# A nanobody against a VRR-NUC domain-containing protein

The target, a VRR-NUC domain-containing protein from Rubrobacter calidifluminis: MKNARVLREEYLRELDFSISEKNFTTRVKGIFRAAGWLTYHTWNSKHSDAGFPDLICVKDERIVAIELKVGRNRPTGHQRRWLEALARAGIETYVMWPRYEPEITKIAAGESSAREGKLEKR

The starting nanobody, numbered sequentially along its chain: DVQLVESGGGLVQAGGSLGLSCAASGTDLKGRVVGWYRQAPGKQREMVATSQVNGRADYADSAKGRFTISRDNAKNTVYLQMNSLKPEDTAVYYCNYYVAWSLDPEDGYWGQGTQVTVSS

Backbone model:
């Protein structure tokens, strides 16, 4: 018999695998646009430097740079280098999987990066 | 090695104030999300306040209007000013520095904690 913590982790993992990165990007872009943000989706092309974040979102005096992932994918070394540099320049940065859609919605609504309330063990 | 050292905890009467500080070494504060978390006996650790890389602060509902997070990048130190303290605020308070792009504070560094006790 699986306990509640194991069932929750399996659910979160299924969320992360439930959507393609392309469709997840479209979904996240829609969330920010519905909340009044300008969004720019960076395209990987032979003319672009490697590792720049997938989305740049701007509203008022706030800039958010987002790297989107699905499944078990993690940011590459080039992507982490860009994220660190942008963060040091004072730009809010995130790496997001589908399991974090509630946090994405809070961020777009004007809240911060951190979860409110109790932290659960992983 | 990264080390975070909290200070400023202690015993205070309800309605009083207390200032916490957290000095970091082995890493710098710039480019990090910093935060204060607390854990009361028998409860899970919970977020109290966070400060984004751009200085944007967010607070748990229980802290809003009473607590203020601030940071001094030059001193590599983060602060939590706590006013109008209640017995329910009694907990071990932890500072946390984590990579800015993570939504999980367990991806960062934790201090050892400082005890805050609010008596009636």
């Amino acid at each position: 018999m699986k306990n509640a913590r194991v069932l929750r982790e399996e659910y979160l993992r299924e969320l992360d695998f439930s959507i393609s990165e392309k469709n997840f990007t479209t979904r996240v872009k829609g969330i920010f646009r519905a909340a009044g943000w300008l969004t720019y989706h960076t395209w990987n092309s032979k003319h672009s430097d490697a590792g720049f974040p997938d989305l740049i979102c701007v509203k008022d005096e706030r800039i958010v740079a987002i790297e989107l992932k699905v499944g078990r994918n993690r940011p590459t070394g080039h992507q982490r280098r860009w994220l660190e540099a942008l963060a040091r320049a004072g730009i809010e940065t995130y790496v997001m999987w589908p399991r974090y859609e509630p946090e994405i919605t809070k961020i777009a609504a004007g809240e911060s990066s951190a979860r409110e309330g109790k932290l659960e063990k992983r | 090695d990264v080390q975070l050292v909290e200070s400023g905890g202690g015993l205070v009467q309800a309605g009083g104030s207390l200032g916490l500080s957290c000095a970091a070494s082995g890493t710098d504060l710039k480019g990090r999300v910093v935060g204060w978390y607390r854990q009361a006996p028998g409860k899970q650790r919970e977020m109290v306040a966070t400060s984004q890389v751009n200085g944007r602060a967010d607070y748990a509902d229980s802290a809003k209007g009473r607590f203020t997070i601030s940071r001094d990048n030059a001193k590599n130190t983060v602060y939590l000013q706590m006013n109008s303290l209640k017995p329910e605020d009694t907990a071990v308070y932890y500072c946390n520095y984590y990579v800015a792009w993570s939504l999980d504070p367990e991806d960062g560094y934790w201090g050892q904690g400082t005890q805050v006790t609010v008596s009636s």

All structures and binding effects here are computed rather than measured, and only experiments could confirm them.

## CDR3 and the target around Y100

We begin with L103F in the binder's CDR3, and predicted binding is improved. The leucine rests against target M96 and Y100, while the phenylalanine keeps Y100 and trades M96 for V95, W97 and R115. A broad, flat ring probably covers this largely hydrophobic patch better. This design becomes the current lead.

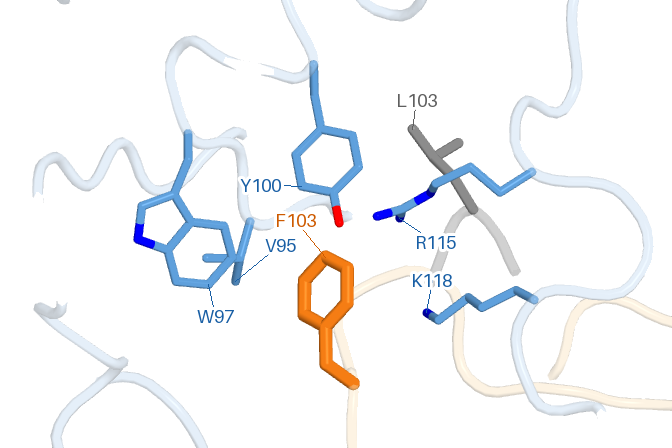
Binder L103F near target V95, W97, Y100 and R115, with the old side chain gray, the new one orange and target residues blue. Dashes in these pictures mark polar contacts in a single prediction; the text follows the consensus of the predictions, so the two can differ.

The next step pairs F103Y with G108T, and predicted binding is essentially unchanged. The tyrosine only grazes target V95 and R115, losing the phenylalanine's close fit, while the threonine adds a faint contact with R115. The contacts don't explain why the looser fit costs so little. We keep the current lead.

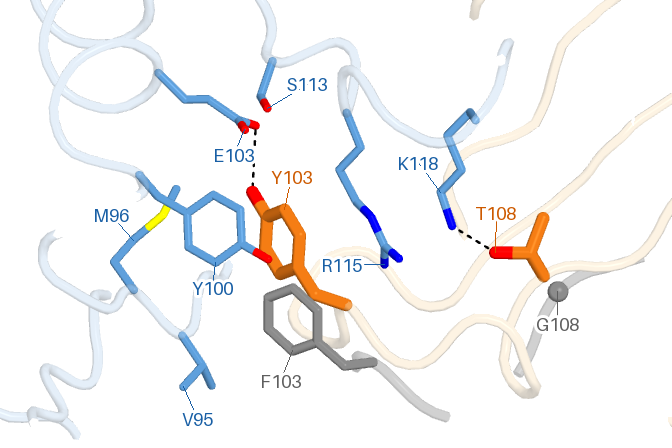
Binder F103Y and G108T, with target V95, M96, Y100 and R115.

With Y98R, also in CDR3, the modelled interaction gets stronger. The tyrosine lies against target L119, whereas the arginine merely brushes A114. But the whole binder shifts: its W101 makes a backbone hydrogen bond with target V95, and its F103 moves off W97 and R115 onto Y94 and M96. The gain may therefore come from how the loop now sits. We carry R98 forward.

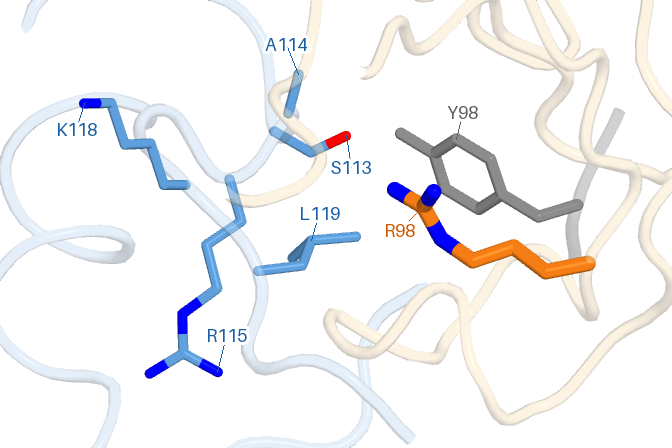
Binder Y98R, with target A114, R115 and L119.

## CDR1 and CDR2, facing target R88 and E92

Over in CDR1 we try K30Y, and the design is predicted to bind more weakly. Binder position 30 loses its backbone hydrogen bond to target R88, leaving only a glancing contact. Any residue has a backbone, so the bulky ring presumably changes how the loop lies. The lysine stays.

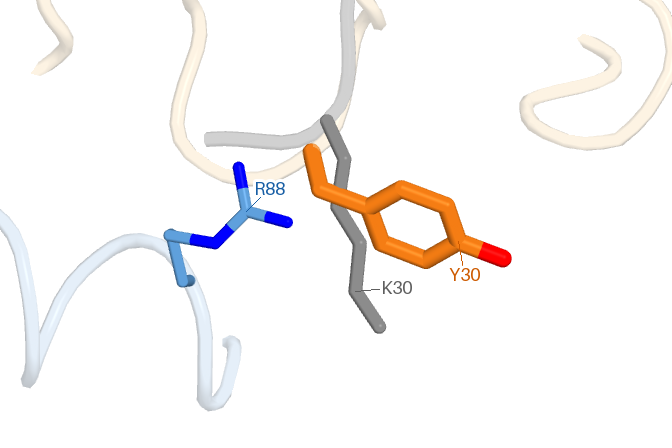
Binder K30Y beside target R88.

Now come N54L and Y59K in CDR2, and predicted binding is sharply reduced. The variant has no reliable placement on the target. In the current lead, binder N54 hydrogen bonds to target E92, which a leucine side chain cannot do, while binder Y59 only skims E116. That makes position 54 the likelier cause, though this step cannot separate the two. Both replacements are dropped.

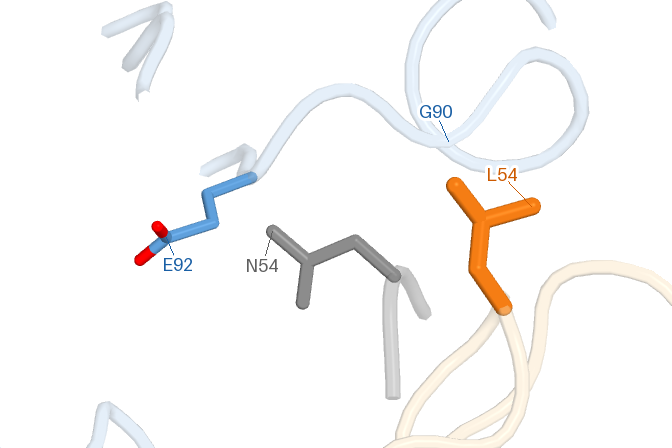
Binder N54L, with target G90 and E92.

Combining D28Y in CDR1 with E106I in CDR3 gives what is expected to be a much weaker binder. The aspartate forms a salt bridge with target R88, and the tyrosine can lean on that arginine but has no charge to pair with it. The isoleucine gives up only a marginal contact with target R122. The salt bridge is plausibly the larger loss, and we keep neither replacement.

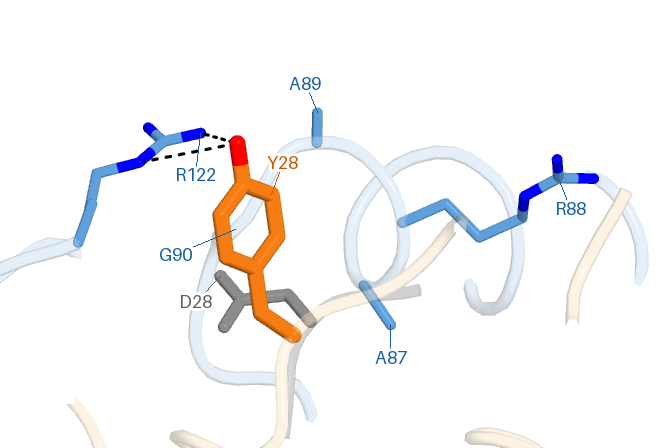
Binder D28Y, with target A87, R88 and G90.

Back in CDR2, R56V makes the modelled interaction weaker. The arginine lies against target R62 despite their like charges, forms a salt bridge with E92 and hydrogen bonds to the backbone of G110. The short valine just reaches S112. Hydrogen bonds appear elsewhere, from binder Q44 to target E120 and binder D58 to target S112, but apparently neither they nor the relief of repulsion make up the loss. R56 stays.

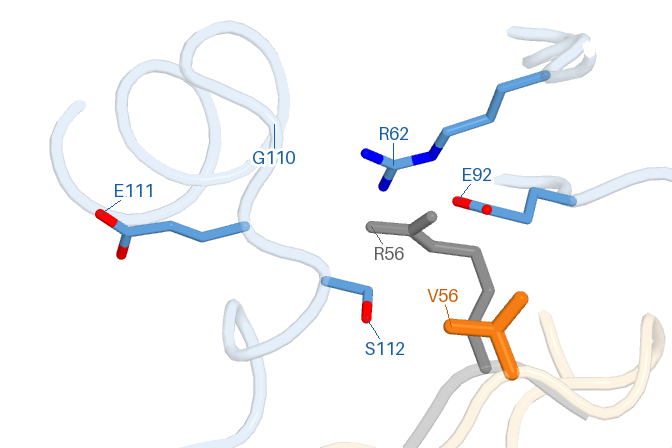
Binder R56V, with target R62, E92, G110 and S112.

## Around the target's strand and its neighboring helix

This step combines D58N in CDR2 with W101Y in CDR3, and the design is predicted to bind more tightly. The asparagine sits against target S112, as the aspartate does. The tyrosine preserves the tryptophan's contacts with target L83, T93, Y94 and V95, including the backbone hydrogen bond to V95, and exchanges E84 for R80. Its narrower ring may suit this space between helix and strand, though either replacement could be responsible. Both enter the current lead.

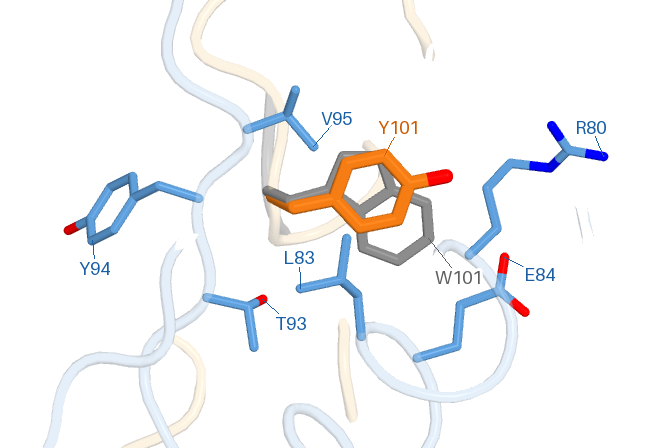
Binder W101Y, with target R80, L83, E84 and T93 to V95.

When we make A57D in CDR2 and D104L in CDR3, predicted binding is reduced. Position 57 loses a light touch on target S112, and the leucine only grazes target Y100 and R115. Binder R45 gains contact with target L119. These small changes don't clearly explain the result, although removing a negative charge near R115 could contribute. The current lead stands.

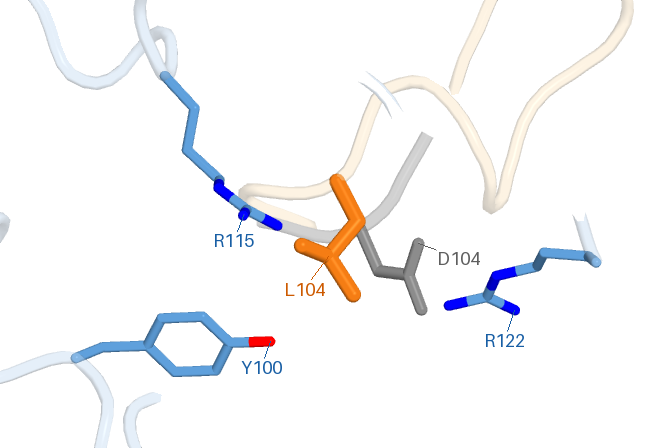
Binder D104L, with target Y100 and R115.

Next are D28K and N54R, and the modelled interaction gets far weaker. No dependable bound arrangement emerges. The lysine puts a positive charge where the aspartate pairs with target R88. Arginine might seem a good partner for target E92, but it is much longer than asparagine, and binder R56 already pairs with that glutamate. Either replacement could do the damage, and both are discarded.

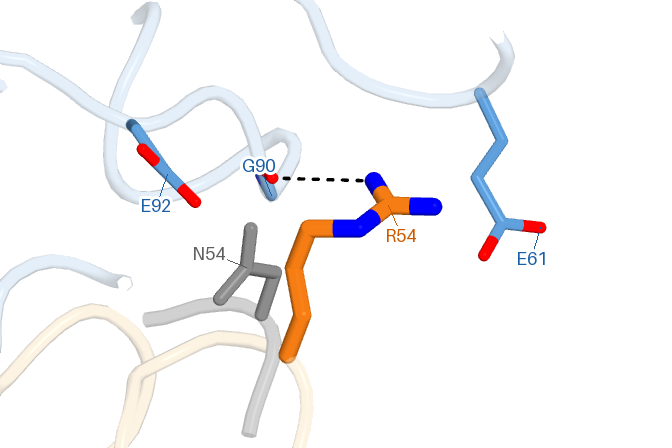
Binder N54R, with target E61, G90 and E92.

G31E, alone in CDR1, is expected to make a far weaker binder. The glycine sits just within reach of target A87 and R88, and with glutamate the binder's position becomes uncertain. An acid near an arginine sounds attractive, but there may be no room for it, or the loop may need glycine's flexible backbone. We retain G31.

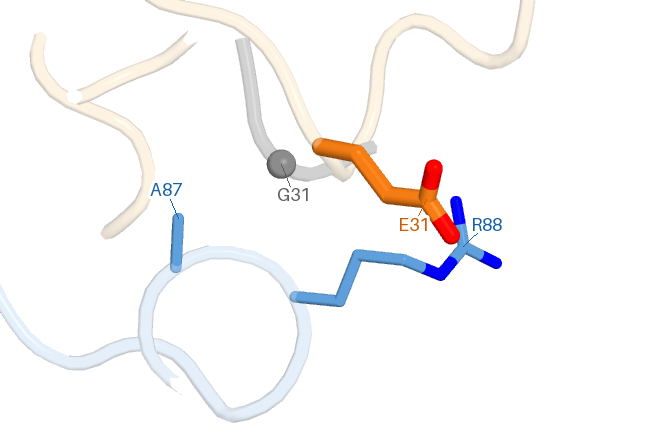
Binder G31E, laid onto the earlier design's pose beside target A87 and R88.

Y101W restores the tryptophan while leaving N58 in place, and predicted binding is reduced. The tryptophan keeps the contacts with target L83 and T93 to V95, backbone hydrogen bond included, but loses R80. Binder R32 gains a salt bridge with target E84, evidently not enough to compensate. This comparison isolates position 101 and favors tyrosine, possibly for its contact with R80, so Y101 stays.

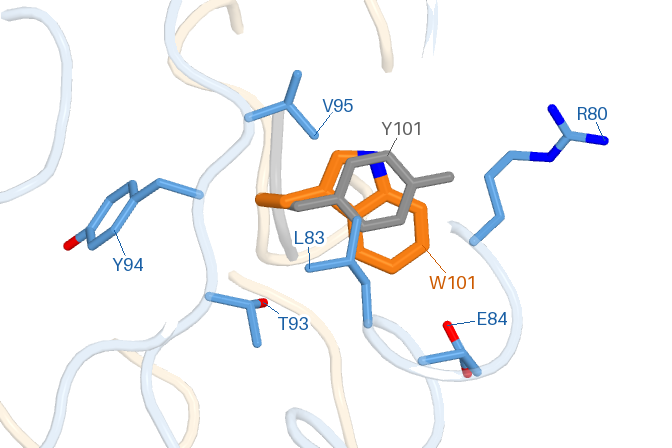
Binder Y101W, with target R80, L83, E84 and T93 to V95.

## CDR2 and the target from A87 to E92

With G31V and R56S together, the design is predicted to bind much more weakly. The model cannot settle on a placement. Valine adds bulk beside target A87 and R88, and serine is too short and lacks the charge to replace the arginine's salt bridge with target E92. Each position has already suffered from a single replacement, so both may contribute. Neither change is kept.

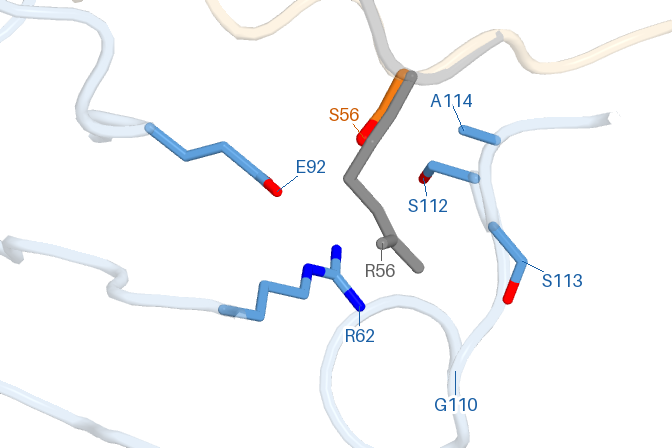
Binder R56S, laid onto the earlier design's pose near target R62, E92 and G110.

V53T swaps one methyl group in CDR2 for a hydroxyl, and predicted binding is greatly reduced. The valine nestles against target A87, G90 and I91, while the threonine holds only A87. Binder K30 also loses contact with target R88, though binder R45 picks up L119. Since the two side chains are nearly the same shape, this spot probably needs a nonpolar surface. We keep the valine.

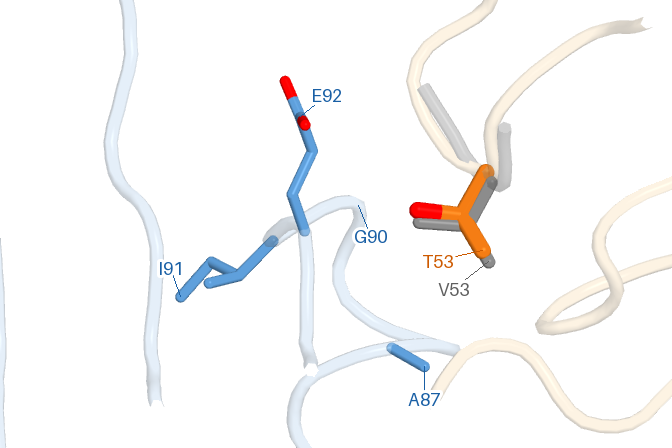
Binder V53T, with target A87, G90 and I91.

For D28Q with V53H, the modelled interaction is much weaker. Here the binder finds no trustworthy position. Glutamine removes the charge that pairs with target R88, and histidine brings a larger, polar ring to the valine's place against A87, G90 and I91. We cannot divide the effect between them, and both are set aside.

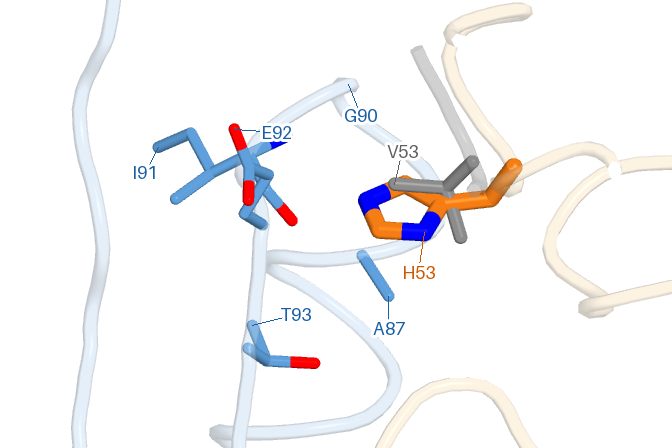
Binder V53H, with target A87, G90, I91 and E92.

G55D and Y59K, both in CDR2, leave predicted binding about the same. Neither position holds a lasting target contact before or after, though binder N54 now also rests against target E92. Because Y59K is tolerated here, N54L looks more likely to explain the earlier loss, albeit in a somewhat different design. The current lead stays as it is.

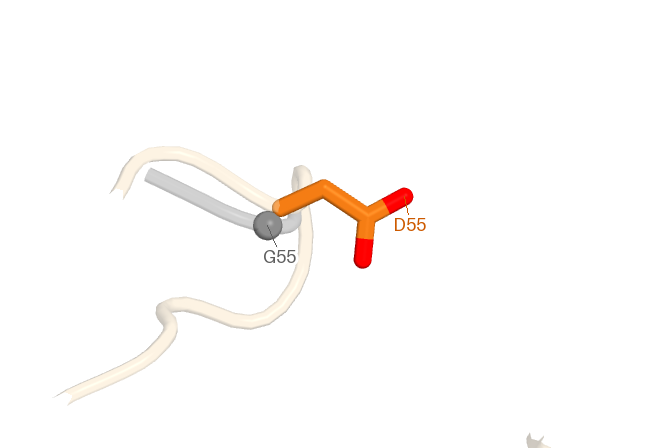
Binder G55D, with no target residue close enough to be drawn.

## CDR3 beside target Y100 and R115

We turn to V99P and D104E, and predicted binding is improved. The aspartate only brushes target Y100. The glutamate, one carbon longer, lies against Y100 and R115, hydrogen bonding to the first and forming a salt bridge with the second. Position 99 makes no consistent contact as either residue, but proline may stiffen the loop, so the glutamate cannot take sole credit. Binder R45 and N54 also gain packing against target L119 and E92, respectively. Both replacements are carried forward.

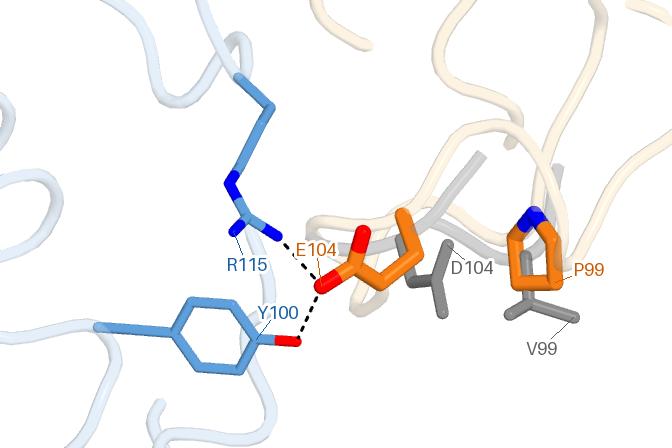
Binder D104E and V99P, with target Y100 and R115.

## What this target wants

That last design is the best overall. It carries D58N, Y98R, V99P, W101Y, L103F and D104E, has a confidently modelled interface, and is predicted to bind far more tightly than the starting nanobody.

Its sequence: DVQLVESGGGLVQAGGSLGLSCAASGTDLKGRVVGWYRQAPGKQREMVATSQVNGRANYADSAKGRFTISRDNAKNTVYLQMNSLKPEDTAVYYCNYRPAYSFEPEDGYWGQGTQVTVSS

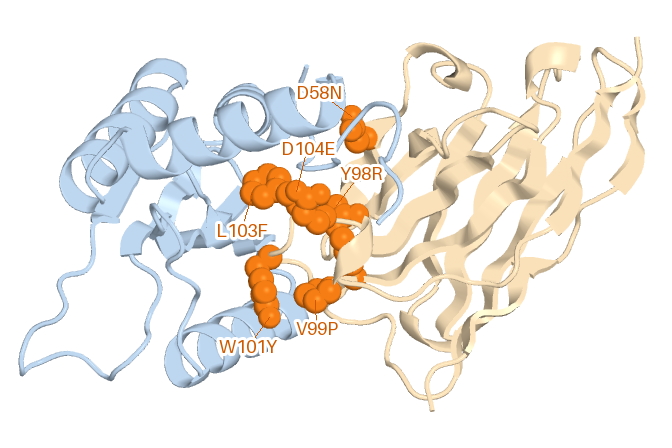
The final complex, with the target pale blue, the binder pale orange and side chains that differ from the start as orange spheres.

In CDR3, the predictions favor two aromatic residues: tyrosine at 101, between the target's helix and strand with a backbone hydrogen bond to V95, and phenylalanine at 103, against target Y94, M96, Y100, E103 and I107. They prefer arginine to tyrosine at 98, perhaps for how it seats the binder. They also favor glutamate at 104, long enough to reach target Y100 and R115, tested only alongside proline at 99.

In CDR1 and CDR2, the predictions favor keeping an acid at 28 opposite target R88, lysine at 30, glycine at 31 and a small nonpolar valine at 53. Binder N54 and R56 supply target E92 with a hydrogen bond and a salt bridge. The evidence for 28 and 54 comes only from paired replacements. Framework residues Y37, Q44 to M47 and W110 hold the target's tail from E116 to L119, but were never varied.

The changes to avoid, on these predictions, are a side chain at 31, polarity at 53, a short residue at 56, and probably any loss of the charge at 28 or the amide at 54.